Substitutions in a nanobody designed against MraZ

The target, the bacterial transcriptional regulator MraZ: MPTKAGLPFLGHFPGVIDDKGRLSVPADYRHALPPESDGMVILTPGSSNFLNVFPLHRFNAVWEKADSDVLGFASSDSLARDTALLSEAAYRQFDSQGRITVPQSLLKAAGIGREVVFMGRWNHFVIWDARAFEEYRRTQALTPGDAWKRLIDQHPKA

The starting nanobody: QVQLQESGGGLVQAGGSLRLSCAASGSIFNVLSTGWYRQAPGKQRELVAAILRGGSTLYANSVKGRFTISRDNAANTVYLQMNSLKPEDTAVYYCNVLLGLPEGRLAVYWGQGTQVTVSS

Predicted structure:
């Protein structure tokens, strides 16, 4: 099968959630979805004030790390892990105008207000609360050079 | 509410073939994806093949061209045809199903696994 259908998710873009929870996804990110995803994404809570947004075809890779700490769960009980992973997950399909409806329960749980920032993570993207994103950039983000050094060194920090 | 039963595993010589089946019973509706995963001792579970709701298929690079995933929706069964088997394919093979529930919720169900052993 051709591999060109899945472009990487890069950069960051502002966004605003409307009164009905709808959020217009940047055209660059909509075009990065391969046809295999059928316009479907899975939203999961992040470790901070963001949501992960996985194209359907990428979400299957989550289970490759099911016995490891893929989403930060350190559990030997696969039922407890699967329950935690999915208890606050949701699937969504883009509407004809390129919008997804973000469940209010996920927004509240992640502390995400109406102003958001989309951020690319290569094989998926995330939706940040805009204030939290600015705090993250100011205090926690690595420079591109530092990030490339960590990747090249082959090891997470001990 | 959903039960998955894998079958078709066993011992086979390198170069041989096996066909795995994953039969689903219970409340099967709105299947977003069905997949086969494998795990060898001491290794991480890896995706082998998947069928997505729209019919698209995914394969791990290590099995592409040798394995074929297919489904029979009337029988609620997913198959994995494994040809040109190599000793590296030795693992327990698991199927799963990802269901879409009302209001966009999700459920995942796993089978118990079936052993595939490929002798050299």
């Amino acid at each position: 099968m051709p591999t060109k259908a899945g472009l990487p998710f890069l950069g960051h873009f502002p966004g605003v959630i409307d009164d009905k929870g709808r959020l217009s996804v940047p055209a660059d990110y909509r075009h990065a979805l391969p046809p295999e995803s059928d316009g479907m994404v899975i939203l999961t809570p992040g470790s901070s004030n963001f949501l992960n947004v996985f194209p359907l075809h990428r979400f299957n890779a989550v289970w490759e790390k099911a016995d490891s700490d893929v989403l930060g769960f350190a559990s030997s009980d696969s039922l407890a892990r699967d329950t935690a992973l999915l208890s606050e997950a949701a699937y969504r399909q883009f509407d004809s105008q390129g919008r997804i409806t973000v469940p209010q329960s996920l927004l509240k749980a992640a502390g995400i207000g109406r102003e958001v920032v989309f951020m690319g993570r290569w094989n998926h993207f995330v939706i940040w609360d805009a204030r939290a994103f600015e705090e993250y950039r100011r205090t926690q983000a690595l420079t591109p050079g530092d990030a490339w050094k960590r990747l090249i060194d082959q090891h997470p920090k001990a | 509410q959903v039960q998955l039963q894998e079958s078709g595993g066993g011992l086979v010589q390198a170069g041989g073939s096996l066909r795995l089946s994953c039969a689903a019973s219970g409340s099967i509706f709105n299947v977003l994806s069905t997949g086969w995963y494998r795990q060898a001792p001491g290794k991480q579970r890896e995706l082998v093949a998947a069928i997505l709701r729209g019919g698209s298929t995914l394969y791990a690079n290590s099995v592409k061209g040798r394995f074929t995933i297919s489904r029979d929706n009337a029988a609620n069964t997913v198959y994995l045809q494994m040809n040109s088997l190599k000793p590296e394919d030795t693992a327990v093979y698991y199927c799963n199903v990802l269901l879409g529930l009302p209001e966009g919720r999700l459920a995942v169900y796993w089978g118990q696994g079936t052993q595939v052993t490929v002798s050299s």

Both chains are numbered sequentially, without antibody numbering. The site combined strands bearing MraZ Met40, Ile42 and Tyr91 with helices bearing Glu36, Leu56, His57, Phe59, Asn60, Trp63 and Leu86. The nanobody's CDR1 and CDR3 met around Tyr91, CDR2 lay by His57, and the framework covered Asn60 and Trp63. All structures and binding outcomes here came from computation, not experiment. Each design was built on and compared with the best so far, called the reference.

1. G104Y, in CDR3, gave stronger predicted binding. Gly104 had offered only a backbone hydrogen bond to the backbone of MraZ Tyr91. Tyrosine kept that bond and packed against Tyr91 and Arg92, probably gaining by covering more of this strand. The design became the reference.

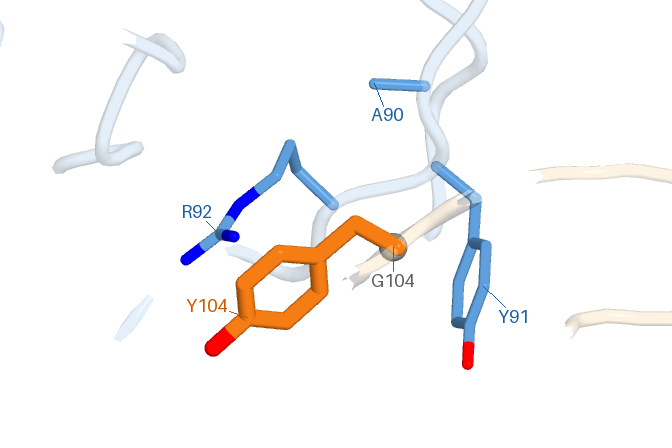
G104Y beside MraZ Ala90, Tyr91 and Arg92, with the old side chain gray, the new one orange and target residues blue. Only one of the repeated predictions is pictured each time, with dashes for its possible hydrogen bonds; the text counts only contacts that most of the models share.

2. L32T/Y104A was predicted to be severely damaging, and the nanobody could no longer be placed reliably. Leu32 in CDR1 had rested on MraZ Met40 and Tyr91, so both substitutions shrank side chains around Tyr91. Their effects could not be separated, and neither was kept.

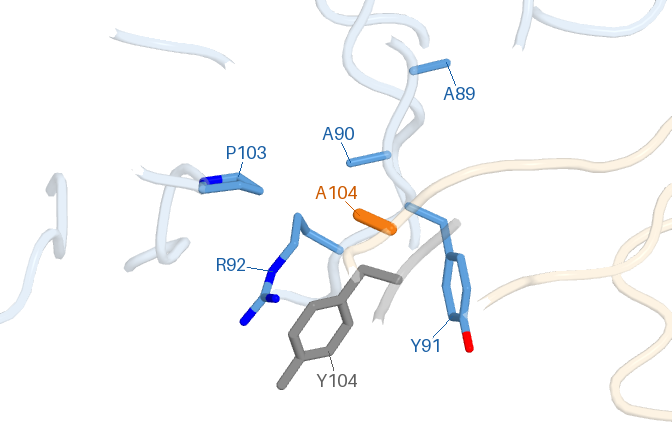
Y104A, laid onto the reference pose, near MraZ Ala90, Tyr91 and Arg92.

3. With S56Y/L58I, in CDR2, predicted binding was stronger. Ser56 had touched only MraZ Glu36, whereas tyrosine also reached Pro34 and His57. Ile58 lay against His57 as leucine had, and nanobody Ala50 gained contact with the target's Asn60. The broader aromatic surface was a plausible cause, but neither substitution was tested alone. Both entered the reference.

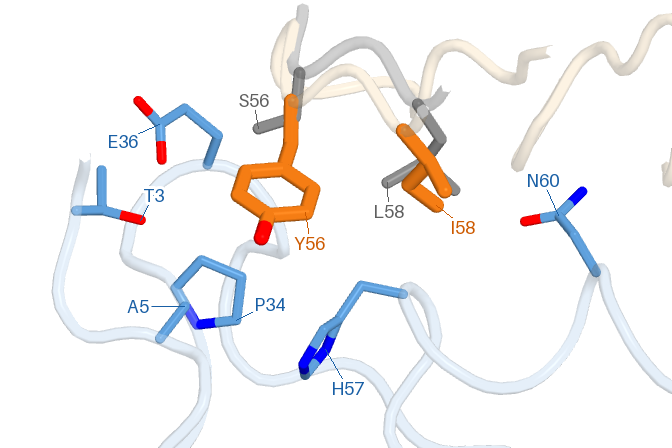
S56Y/L58I near MraZ Pro34, Glu36, His57 and Asn60.

4. Y104D made predicted binding much weaker and was discarded. No dependable binding geometry emerged. Aspartate removed the ring that had covered MraZ Tyr91 and Arg92, but since glycine had been workable here, lost packing seemed only part of the story. A carboxylate close to the paired backbones may have been costly to shield from water.

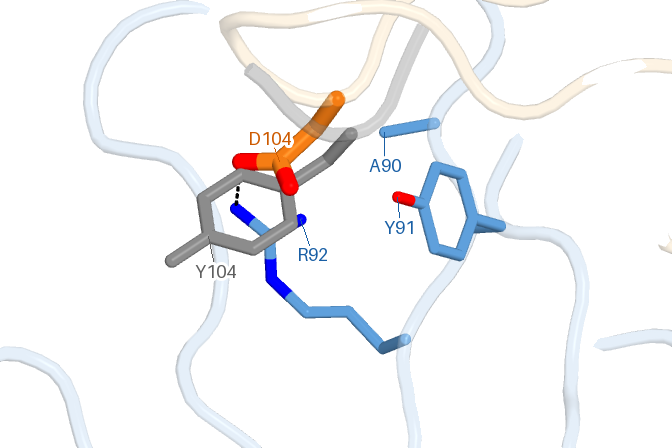
Y104D beside MraZ Ala90, Tyr91 and Arg92.

5. L106V/V108I, in CDR3, was predicted to be damaging. Leu106 had occupied a hydrophobic patch formed by MraZ Ile42, Leu86, Ala89, Ala90 and Tyr91, and the shorter valine lost Ile42 and Ala90. Ile108 kept valine's contacts with the target's Trp63 and Leu86 but not Asp82. Nanobody Tyr104 picked up MraZ Pro103, evidently too little to compensate. The reference stood.

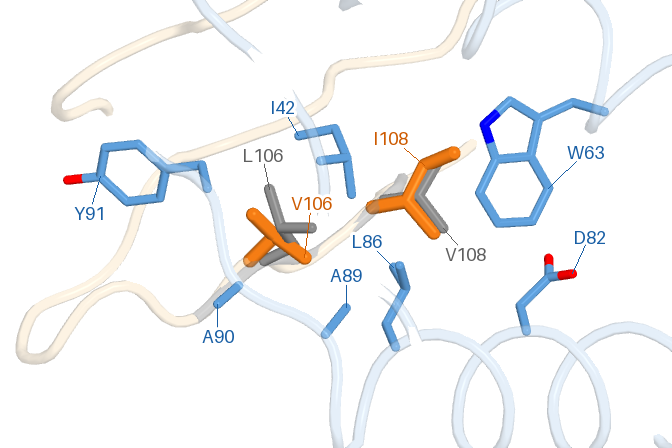
L106V/V108I among MraZ Ile42, Trp63, Asp82, Leu86 and Tyr91.

6. For L98G, also in CDR3, predicted binding was far weaker, with no trustworthy model of the complex. Leu98 had packed against MraZ Phe59. Glycine presumably left that ring uncovered and may also have loosened the base of the loop. Leucine stayed.

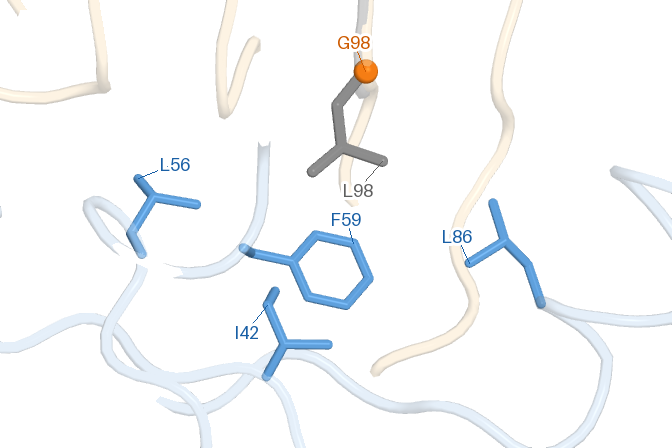
L98G, laid onto the reference pose, near MraZ Ile42, Leu56, Phe59 and Leu86.

7. L52I/L106V was predicted to be tolerated, with essentially no net change. In CDR2, Ile52 kept leucine's contacts with MraZ Leu56 and His57 and added Ser37, while Val106 again fell short of Ile42 and Ala90. The target's Met40 lost contact with nanobody Leu32 and gained it with Arg53. A gain and a loss may have cancelled, and the pair was not adopted.

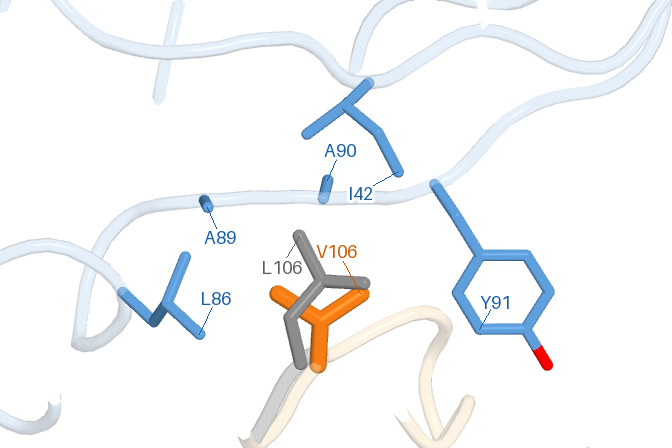
L106V against MraZ Ile42, Leu86, Ala89, Ala90 and Tyr91.

8. G54D, in CDR2, was predicted to be highly damaging. Gly54 had only grazed MraZ Glu36, and aspartate brought a negative charge close to the target's Asp38. Repulsion may have shifted the whole nanobody, since its Leu32 came off Met40, its Arg45 came off Asp67, and its Trp110 lost a hydrogen bond to Asp82. Glycine was retained.

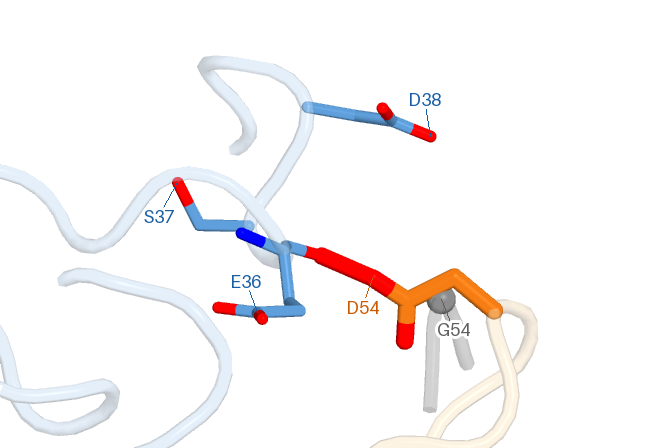
G54D near MraZ Glu36, Ser37 and Asp38.

9. L106V alone gave weaker predicted binding. Contact with MraZ Ile42 and Ala90 disappeared once more, as did the packing of framework Arg45 on the target's Asp67. Valine was thus enough to cause a loss, probably because it lacked leucine's reach into the patch. The reference kept Leu106.

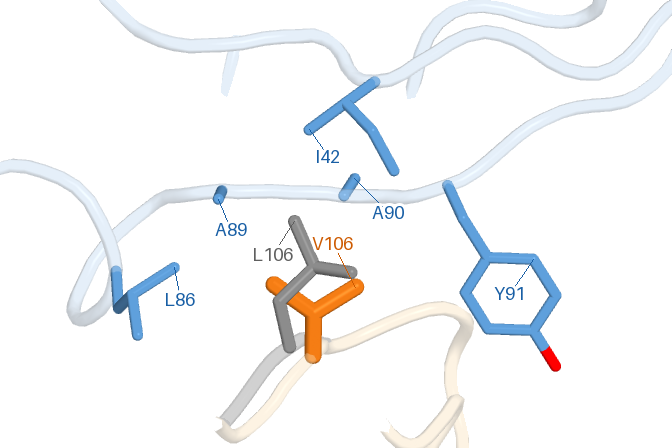
L106V facing MraZ Ile42, Leu86, Ala89, Ala90 and Tyr91.

10. Predicted binding was much weaker with L32F/R105L, and the nanobody's position became uncertain. In the reference, Leu32 sat among MraZ Met40, Leu56 and Tyr91, where a rigid ring might have been too bulky. Arg105 in CDR3 had hardly met Tyr91, but replacing it could have altered the loop. Either might have been responsible, and both were dropped.

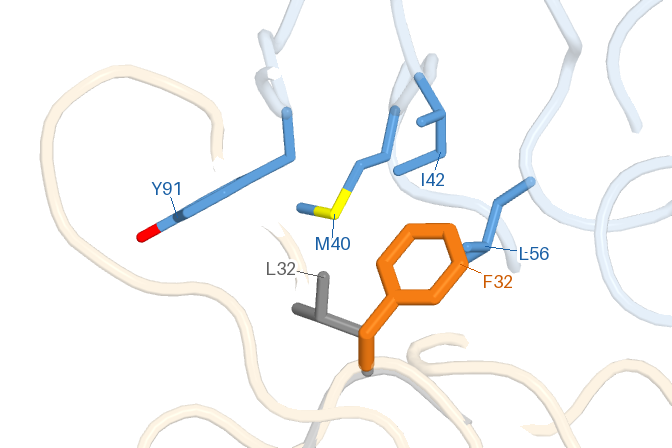
L32F, laid onto the reference pose, among MraZ Met40, Ile42, Leu56 and Tyr91.

11. L52I alone was predicted to be advantageous. Isoleucine again added MraZ Ser37 while holding Leu56 and His57, suggesting that branching nearer the backbone fitted this helical surface better. The result also supported the idea that it had offset L106V in design 7. This design became the reference.

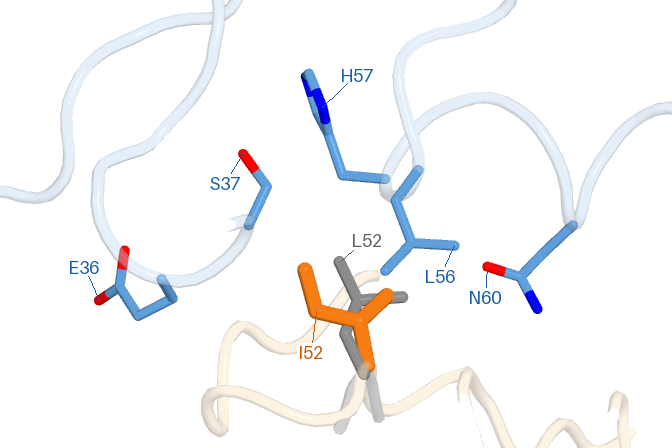
L52I near MraZ Ser37, Leu56 and His57.

12. S33R, in CDR1, left predicted binding far weaker. Arginine preserved serine's hydrogen bond to MraZ Asn60 and added one to the backbone of Leu56. However, framework Tyr37 lost its bond to the Asn60 backbone, and framework Leu47 lost its packing on the target's Asn60 and Glu64. The long side chain seemed to have pushed the framework off the helix, and serine stayed.

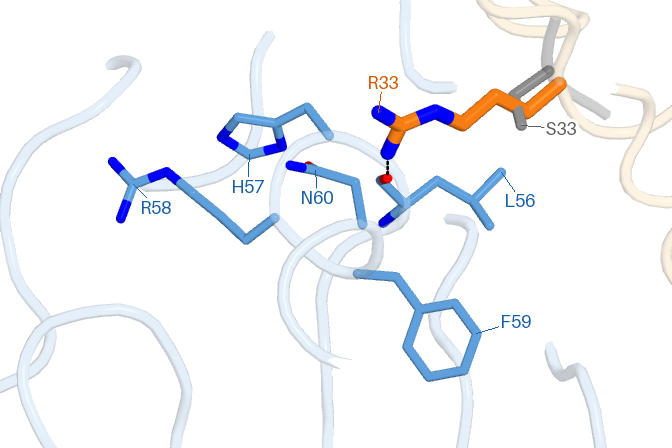
S33R beside MraZ Leu56, His57, Phe59 and Asn60.

13. Y104E was predicted to be very damaging and was not carried forward. The contacts did not explain this: glutamate kept the backbone bond, still packed on MraZ Tyr91 and Arg92, and added a salt bridge to Arg92, while nanobody Arg53 gained Met40. Taken with Y104D, it suggested that an acid was unwelcome here despite the neighboring positive charge.

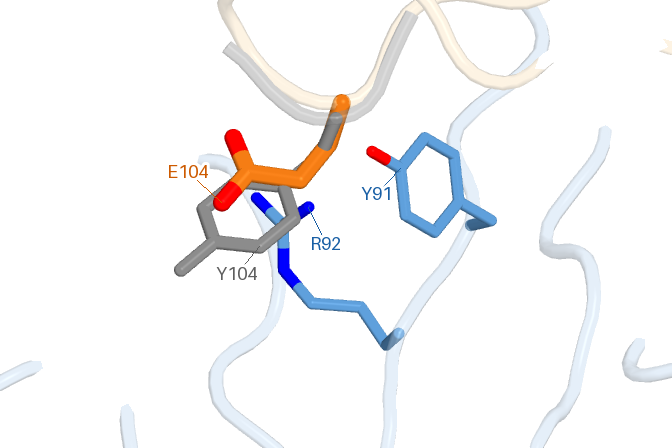
Y104E beside MraZ Tyr91 and Arg92.

14. With L32S, predicted binding was much weaker, and no convincing complex formed in the model. Small, polar serine probably could not replace leucine's hydrophobic packing on MraZ Met40 and Tyr91. The reference was unchanged.

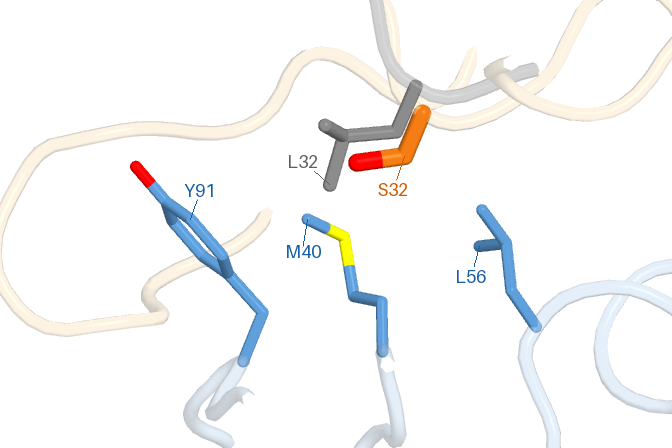
L32S, laid onto the reference pose, near MraZ Met40, Leu56 and Tyr91.

15. L32Q was predicted to be severely damaging, again without a reliable placement, and was discarded. Glutamine is close to leucine in size but would have put a polar amide against MraZ Met40 and Tyr91. This suggested that the position needed hydrophobic character as well as bulk.

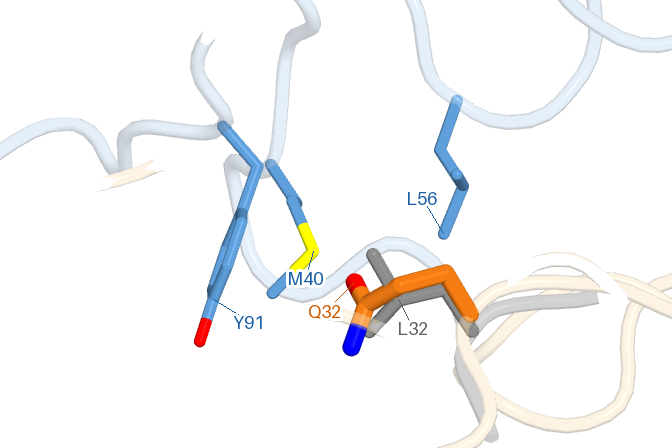
L32Q, laid onto the reference pose, near MraZ Met40, Leu56 and Tyr91.

Design 11, carrying L52I/S56Y/L58I/G104Y, was the best overall, with a confidently modelled interface and much stronger predicted binding than the start.

Its sequence: QVQLQESGGGLVQAGGSLRLSCAASGSIFNVLSTGWYRQAPGKQRELVAAIIRGGYTIYANSVKGRFTISRDNAANTVYLQMNSLKPEDTAVYYCNVLLGLPEYRLAVYWGQGTQVTVSS

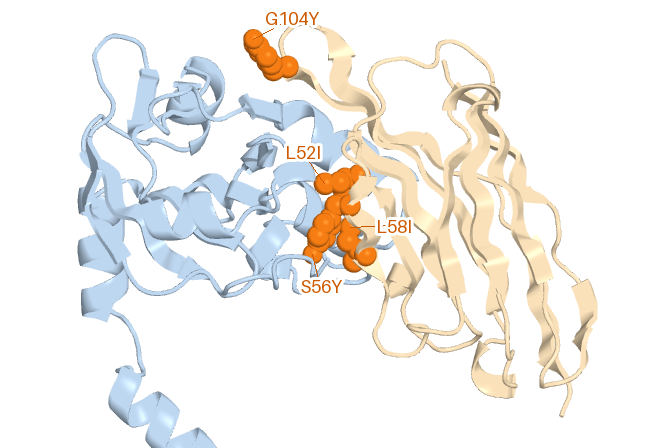
The final complex, with MraZ pale blue, the nanobody pale orange and side chains differing from the start as orange spheres.

The predictions favored close hydrophobic coverage around MraZ Tyr91: nanobody Leu32 against Met40, Leu106 reaching Ile42, and Tyr104 lying on Tyr91 and Arg92 with its backbone bond intact. On the helices, they favored Leu98 on the target's Phe59, Ile52 by Ser37 and Leu56, and the Tyr56/Ile58 pair around His57. At nanobody position 33, a small hydrogen-bonding side chain suited Asn60 and left room for the framework. They disfavored polar residues at 32, shorter side chains at 98 and 106, arginine at 33, and acids at 54 or 104, even where a new hydrogen bond or salt bridge formed.